# A minibinder against the helical face of a DUF3906 family protein

A glycine sat at the center of the site, leaving a shallow opening among the larger side chains of a helix. That helix belonged to the target, a DUF3906 family protein, and a 66-residue minibinder was modelled with its strands laid over it. All structures and binding effects described here were inferred by computation, not observed.

Target sequence: MKFYKVTSEGIWTTIKVIAANSEYEAIGYFVMENQKEGNELEEISVQTMEPNEKIEWECIGFPVYKTVEEIYKKKESKSIPCIVVGLLEN

Starting binder: QKILEEHPPEGLRIVFSVEPVELNGEIRNYYVVEFSFETKDGREVLNWAIFDENEELVKTIEEVKN

Predicted starting complex, target first:
Amino acid sequence: MKFYKVTSEGIWTTIKVIAANSEYEAIGYFVMENQKEGNELEEISVQTMEPNEKIEWECIGFPVYKTVEEIYKKKESKSIPCIVVGLLEN
Amino acid sequence: QKILEEHPPEGLRIVFSVEPVELNGEIRNYYVVEFSFETKDGREVLNWAIFDENEELVKTIEEVKN
Repeated sequence: MKFYKVTSEGIWTTIKVIAANSEYEAIGYFVMENQKEGNELEEISVQTMEPNEKIEWECIGFPVYKTVEEIYKKKESKSIPCIVVGLLEN
Repeated sequence: QKILEEHPPEGLRIVFSVEPVELNGEIRNYYVVEFSFETKDGREVLNWAIFDENEELVKTIEEVKN
């Protein structure tokens, strides 16, 4: 199992971190989640993420960071594939 | 900040569909994602990821046409 950052670039950029056993599983889950709700997807890319990579978890007057694996370990359900977190792009 | 892509195969196509399947007299929808691309030597590779109504992966399939 690895973490994958899947990105769709269009008018809006959508980025999700997905825990999966392959790139195809990660992209498949990403596409399923967005397209079952009728969201259009454009250019899709994928990158493997390191478990210790920090991401901005929340901002309550200042940014709070957590690692990808830290967020994953706290999930109630750990099915694979699954969305770990959505990312903010500035 | 743009993320640098690792190369998916050139010409990767992705198609989403919802497929009804009858099982034990009950129709249930499966989410199907199809991936297709052409290798450098011209063979077509197809992959499918199939998810159930709870969004759990139930099957993957790979087919290579010669």

At the start, binder Val33, Phe35 and Phe51 covered the glycine, target Gly28. Phe35 also met target Tyr24 and Ile27, while binder Phe16, Tyr31 and Glu55 gathered around target Met32 and Lys36. Each trial was built on and compared with the incumbent, the best design up to that point.

## 1. Phe35 to Tyr and Phe37 to Trp

Changing binder Phe35 to Tyr and Phe37 to Trp greatly weakened predicted binding. On the second strand, Phe35 had rested against target Tyr24, Ile27 and Gly28, while Phe37 grazed Tyr24. The variant could not be placed reliably, so its contacts were unknown. An added hydroxyl or a larger ring may have crowded the helix. The starting design remained the incumbent.

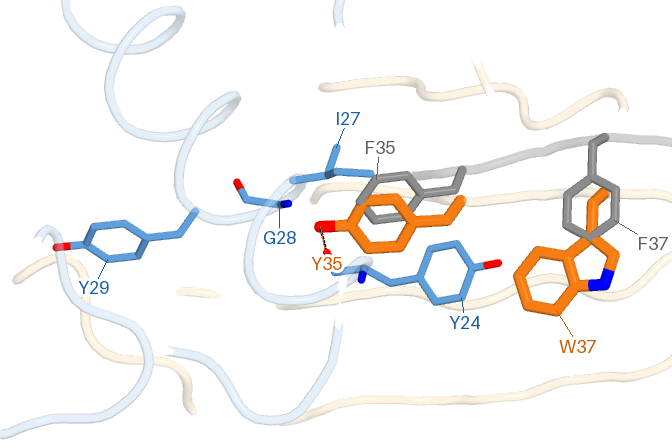
Binder Phe35 to Tyr and Phe37 to Trp, with old side chains in gray, new ones in orange, and target Tyr24, Ile27, Gly28 and Tyr29 in blue. In every panel, a dashed line is a polar contact in that particular model; the discussion ignores those that don't recur across predictions.

## 2. Phe16 to Leu and Glu55 to Leu

Placed in the incumbent, Phe16 to Leu and Glu55 to Leu appeared highly unfavorable to modelled binding. Phe16, on the first strand, had contacted target Met32, Gln35 and Lys36. Glu55, in a loop, had made a hydrogen bond to target Tyr29 and a salt bridge with Lys36, despite lying near the like-charged Glu33. No dependable pose emerged, but leucine could have supplied neither polar interaction. Both changes were dropped.

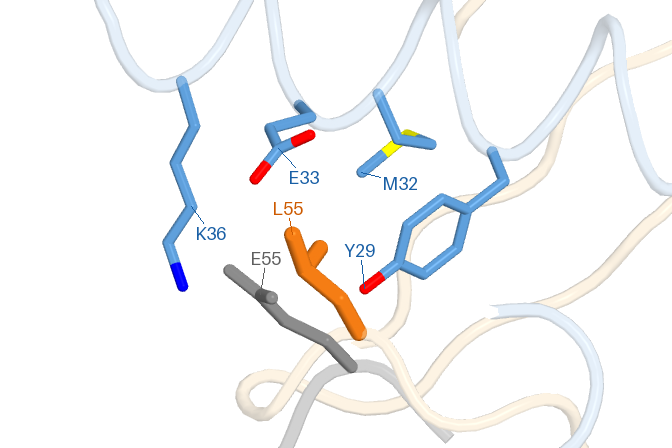
Binder Glu55 to Leu beside target Tyr29, Met32, Glu33 and Lys36.

## 3. Gln1 to Tyr and Val33 to Lys

In predicted binding, the variant with Gln1 to Tyr and Val33 to Lys was severely impaired. Binder Gln1 had only brushed the end of the target chain, whereas Val33, on the second strand, had covered target Gly28 and Val31. Forcing a charge into that nonpolar patch seemed the likelier problem, although the new pose was too uncertain to tell. The incumbent stood.

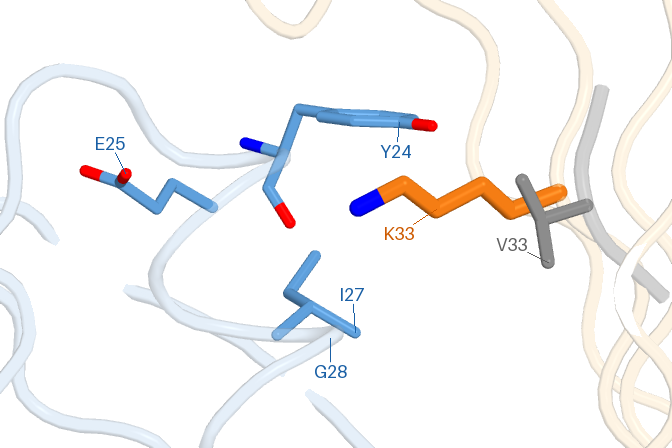
Binder Val33 to Lys near target Tyr24, Glu25, Ile27 and Gly28, with the old binder overlaid on the new pose.

## 4. Glu5 to Ser and Asn47 to Ala

Changing binder Glu5 to Ser and Asn47 to Ala strengthened computed binding. Loop residue Glu5 had lain against target Ser45, while Ser5 lightly touched Glu23. On the third strand, Asn47 had scarcely reached target Tyr24, but Ala47 settled against it, as did binder Phe37. Binder Ile14 gained target Ile44 and Phe16 gained Val31, though Phe35 lost Gly28.

Removing a negative charge near an acidic residue, or a polar amide beside an aromatic ring, could each have helped. Both changes entered the incumbent.

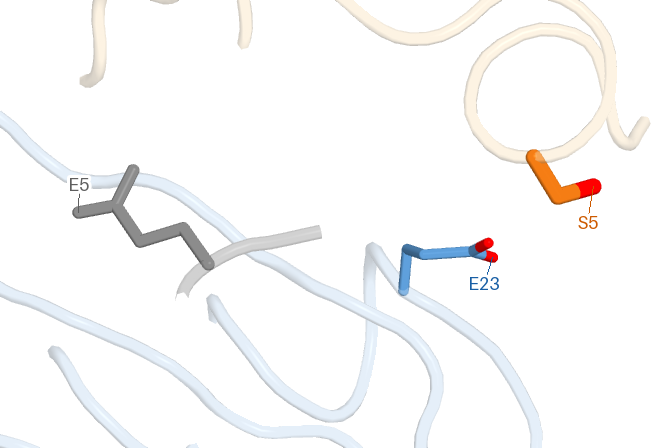
Binder Glu5 to Ser near target Glu23, with the old binder overlaid on the new pose.

## 5. Ile14 to Val

Ile14 to Val, on the binder's first strand, seemed inconsequential for predicted binding. The shorter side chain kept target Val31 and Ile44 but gave up Leu41. Binder Leu12 gained packing against target Ile27 and Ile44 and a backbone hydrogen bond with the latter, while binder Phe37 lost target Tyr24. These gains and losses may have cancelled. Ile14 was retained.

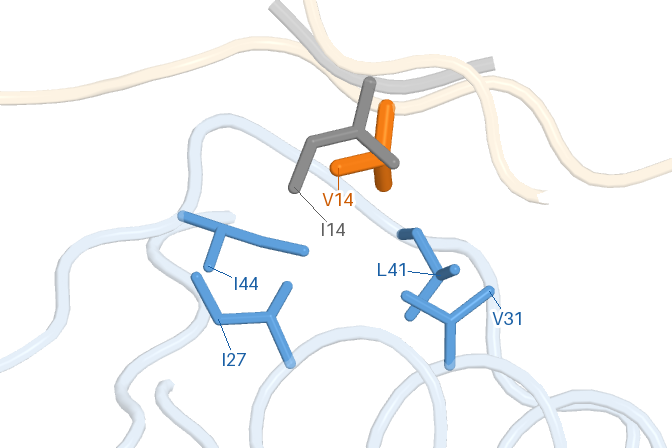
Binder Ile14 to Val among target Ile27, Val31, Leu41 and Ile44.

## 6. Leu4 to Lys and Ile14 to Glu

Modelled binding was much poorer for the variant with Leu4 to Lys and Ile14 to Glu. The binder shifted: loop residue Leu4 had leaned on target Glu23 and Tyr24, whereas Lys4 lay against Ser45 and formed backbone hydrogen bonds with Ile44 and Val46. Binder Glu14 kept only target Val31. A carboxylate in that hydrophobic patch may have been costly, as may the lost leucine packing. Neither change was kept.

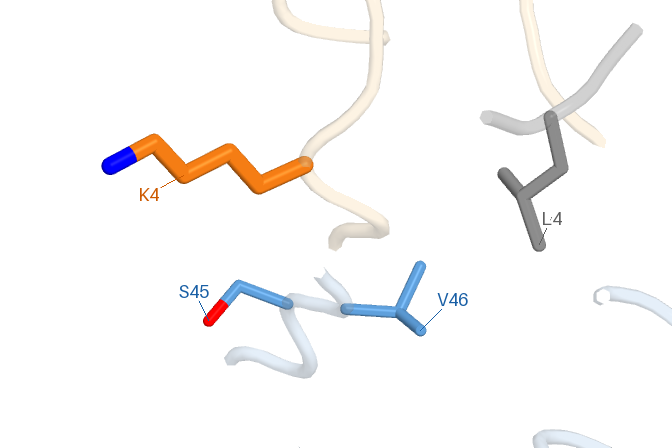
Binder Leu4 to Lys near target Ser45 and Val46, with the old binder overlaid on the new pose.

## 7. Leu4 to Ile and Ala47 to Ile

Changing binder Leu4 to Ile and Ala47 to Ile left predicted binding about the same. In a shifted pose, Ile4 exchanged packing on target Glu23 and Tyr24 for a backbone hydrogen bond with Ile44, and Ile47 still met Tyr24. Among other trades, binder Phe35 regained target Gly28, while binder Glu62 lost its hydrogen bond to Tyr24. The interface apparently accommodated the pair without benefit, and the incumbent stayed.

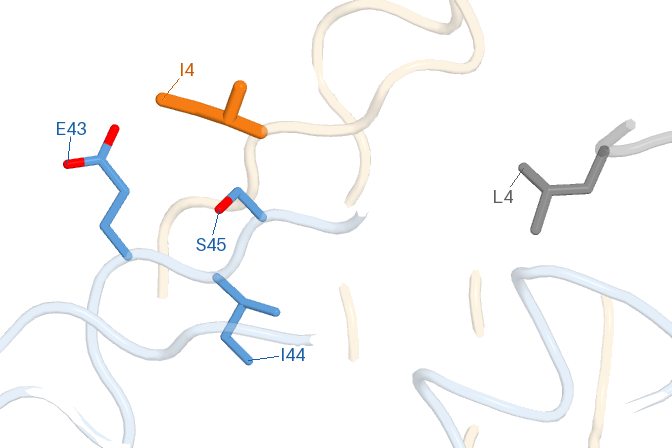
Binder Leu4 to Ile alongside target Glu43, Ile44 and Ser45, with the old binder overlaid on the new pose.

## 8. Ala47 to Phe and Phe51 to Trp

On the incumbent's third strand, Ala47 to Phe and Phe51 to Trp appeared unfavorable to computed binding. Phe47 stayed against target Tyr24. Trp51 kept target Gly28 and Met32, lost Glu25, and reached Tyr29 and Pro81. The binder moved, and its Leu4, Ile14 and Phe16 lost target Glu23, Ile44 and Val31, respectively. Although other contacts formed, the added bulk may have displaced a better fit. The pair was set aside.

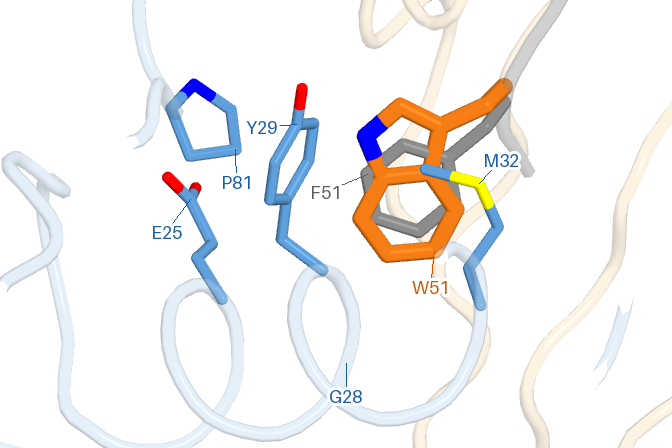
Binder Phe51 to Trp among target Glu25, Gly28, Tyr29, Met32 and Pro81, with the old binder overlaid on the new pose.

## 9. Phe16 to Val and Val45 to Met

The variant with Phe16 to Val and Val45 to Met was impaired in predicted binding. Binder Phe16 had covered target Val31 and Met32, whereas Val16 met Val31 and Gln35. On the third strand, Val45 had skimmed target Tyr24, but Met45 found no lasting partner. Tyr24 also lost its packing with binder Phe37 and its hydrogen bond with Glu62. Thinner coverage of either Met32 or Tyr24 could have explained the result. Neither change was carried forward.

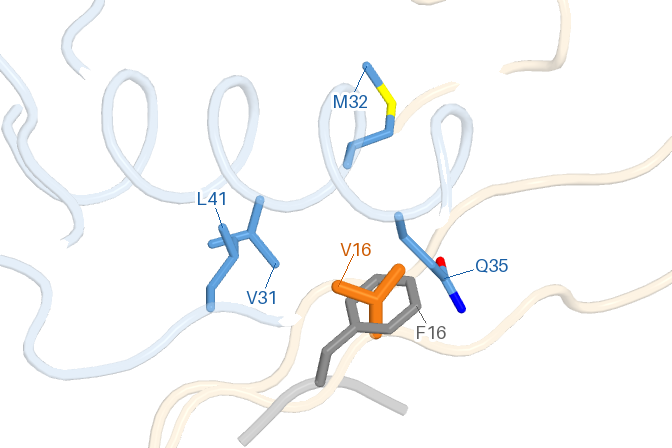
Binder Phe16 to Val near target Val31, Met32, Gln35 and Leu41.

## 10. Ala49 to Leu

Changing binder Ala49 to Leu left modelled binding essentially unchanged. This third-strand alanine had grazed target Tyr24, and even leucine made only glancing contact with Tyr24, Glu25 and Gly28. The pose shifted, with gains such as a hydrogen bond from binder Glu55 to target Tyr29, and losses such as binder Phe37 on target Tyr24. The extra volume seemed merely to redistribute contacts, and Ala49 stayed.

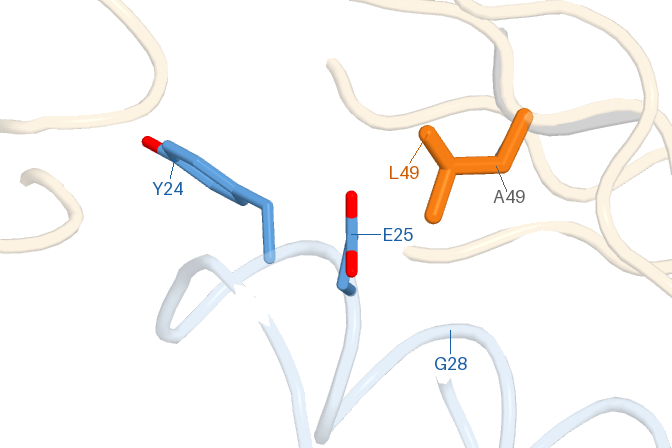
Binder Ala49 to Leu facing target Tyr24, Glu25 and Gly28, with the old binder overlaid on the new pose.

## 11. Leu57 to Asn and Glu62 to Gln

Introduced into the incumbent, Leu57 to Asn and Glu62 to Gln seemed detrimental to predicted binding. Loop residue Leu57 had rested on target Glu25, and Glu62, on the fourth strand, had both packed against and hydrogen-bonded to target Tyr24. Neither replacement held a steady contact in the shifted pose, and binder Phe37 lost Tyr24. Leucine's nonpolar surface or glutamate's stronger hydrogen-bond acceptor may have mattered. Both original residues were kept.

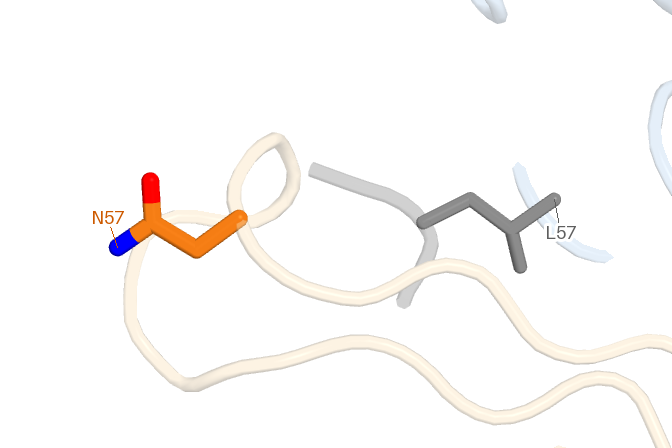
Binder Leu57 to Asn, with the old binder overlaid on the new pose and no target residue near enough to draw.

## 12. Leu4 to Ala and Leu12 to Lys

Computed binding was far worse for the variant with Leu4 to Ala and Leu12 to Lys. Binder Leu4 had contacted target Glu23 and Tyr24, and first-strand Leu12 had just reached Ile44. Neither new residue engaged the target consistently. The pose moved, and binder Gly11 formed a backbone hydrogen bond with target Ile44, which apparently could not make up for the missing leucines. The incumbent was unchanged.

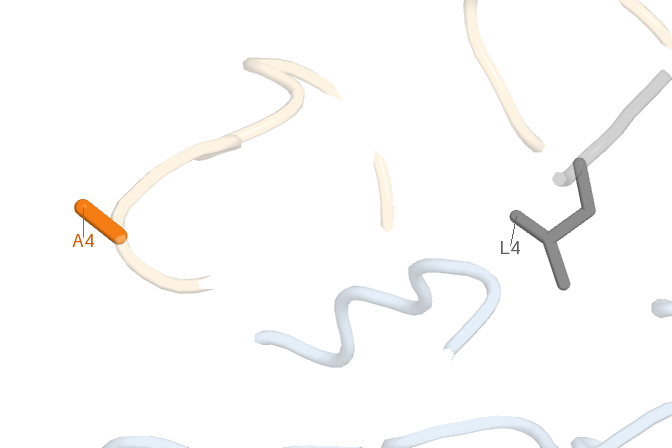
Binder Leu4 to Ala, with the old binder overlaid on the new pose and no target residue within drawing range.

## 13. Glu56 to Lys

Changing binder Glu56 to Lys strengthened predicted binding. The loop glutamate had lacked a stable partner, whereas lysine donated a hydrogen bond to the backbone of target Ile80, in a loop beside the helix. An ammonium group can donate to a backbone carbonyl, which a carboxylate cannot. The charge reversal may also have suited this glutamate-rich site. Lys56 joined the incumbent.

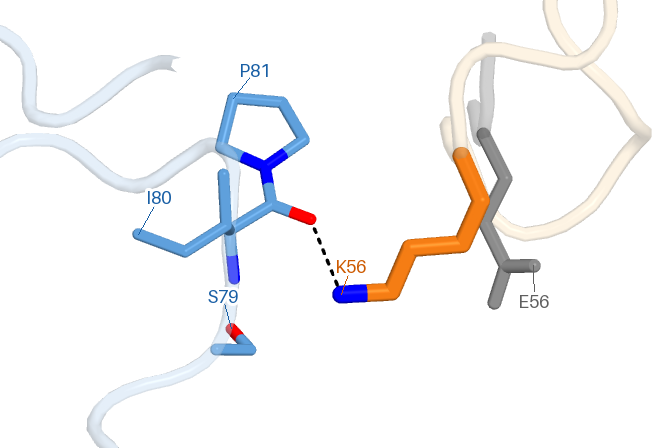
Binder Glu56 to Lys beside target Ser79, Ile80 and Pro81.

## 14. Phe16 to His

Phe16 to His, placed in the incumbent, appeared strongly unfavorable to modelled binding. Phenylalanine had spanned target Val31, Met32 and Gln35, but histidine maintained no contact. New packing of binder Leu12 on target Ile27 and binder Val33 on target Val31 did not compensate. Made alone, this change suggested that a smaller, more polar ring suited the patch poorly. Phe16 was retained.

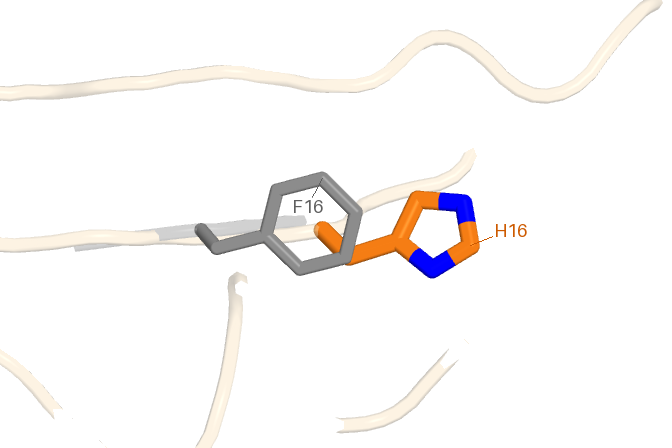
Binder Phe16 to His, with the old binder overlaid on the new pose and no target residue close enough to show.

## 15. Lys2 to Ser and Ile14 to Ala

In predicted binding, the variant with Lys2 to Ser and Ile14 to Ala was improved. In the binder's opening loop, Lys2 had made no persistent contact, while Ser2 lay against target Tyr24. Ala14 only brushed target Val31 and Ile44, where isoleucine had packed. Binder Leu12 gained target Ile27 and a backbone hydrogen bond with Ile44, and binder Val33 replaced Phe16 against target Val31.

A smaller residue at position 14 may have let the strands approach each other. Valine had brought similar Leu12 contacts in trial 5 without an improvement, however, so those contacts were not a sufficient explanation. Both changes were carried forward.

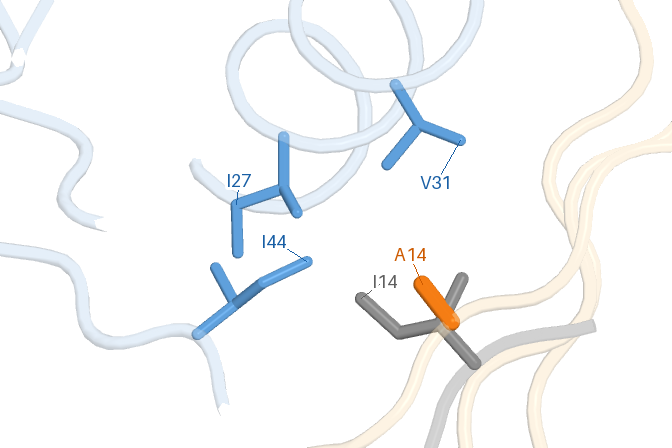
Binder Ile14 to Ala near target Ile27, Val31 and Ile44.

## 16. Phe37 to Val

Changing binder Phe37 to Val sharply weakened computed binding. The phenyl ring had lain against target Tyr24, and valine no longer held that contact. With no other contacts gained or lost, the simplest inference was that this position needed the reach and broad surface of the ring. The incumbent kept Phe37.

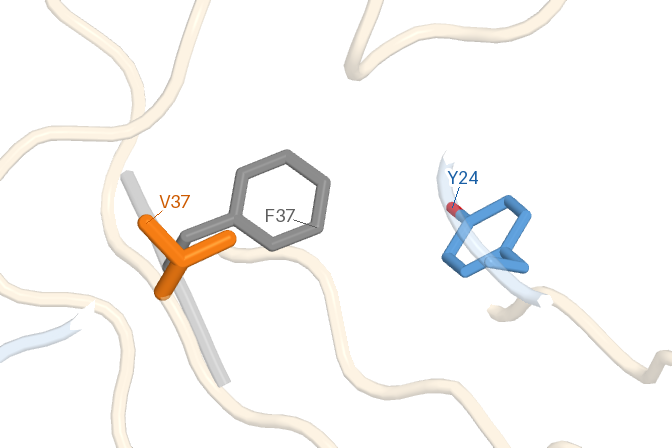
Binder Phe37 to Val opposite target Tyr24.

## 17. Ser5 to Thr and Leu12 to Ile

In the incumbent, Ser5 to Thr and Leu12 to Ile seemed unfavorable to predicted binding. Thr5 preserved the hydrogen bond that serine by then made to target Glu23 and added packing there. Ile12 kept both its backbone hydrogen bond and its packing with target Ile44, but lost Ile27. Branching closer to the backbone may have cost it that reach, although an effect of threonine could not be excluded. Neither change was adopted.

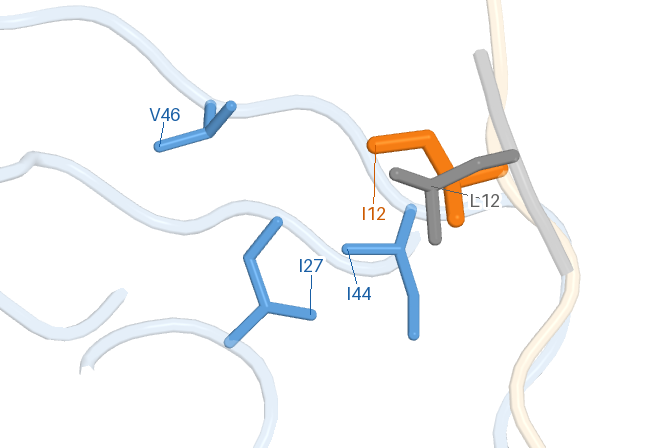
Binder Leu12 to Ile among target Ile27, Ile44 and Val46.

## The final design

The best design came from trial 15 and ranked far above the start in predicted binding. It carried Lys2 to Ser, Glu5 to Ser, Ile14 to Ala, Asn47 to Ala and Glu56 to Lys, and its interface was modelled with confidence.

Final binder: QSILSEHPPEGLRAVFSVEPVELNGEIRNYYVVEFSFETKDGREVLAWAIFDENEKLVKTIEEVKN

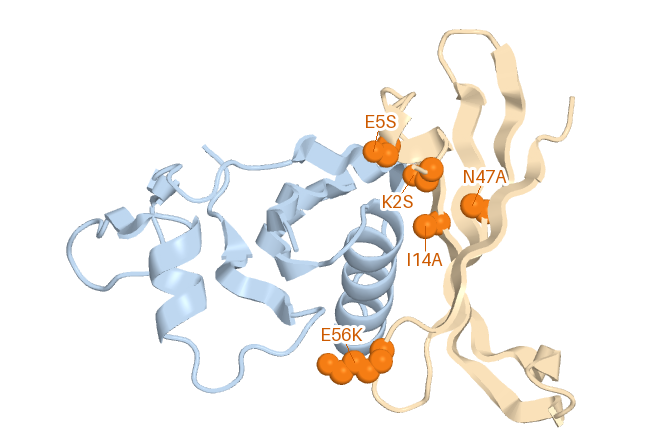
The whole final complex, with the target in pale blue, the binder in pale orange, and side chains that differ from the start as orange spheres.

## What the target wanted from a binder

The predictions favored surrounding target Tyr24 with binder Phe35 and Phe37, supported by Ser2, Leu4, Ala47, Thr60 and a hydrogen bond from Glu62. Farther along the helix, they favored nonpolar cover: binder Val33 and Phe51 over target Gly28, and binder Phe16 beside Tyr31 on target Met32. The evidence was clearest for phenylalanine at positions 16 and 37, each of which was replaced on its own.

At the edges, the preferred design used Leu12 to bridge target Ile27 and Ile44 while pairing with the Ile44 backbone, and a small nonpolar residue sufficed at position 14. Its polar side chains had specific target partners: Ser5 with Glu23, Glu55 with Lys36, and Lys56 with the Ile80 backbone. Only Lys56 was shown to improve the prediction by itself.

The predictions argued against smaller or more polar residues at binder position 16 and a short side chain at 37. Paired changes also cautioned, less specifically, against charges at 12, 14 or 33, against enlarging the rings already facing the helix, and against giving up Glu55, Leu57 or Glu62.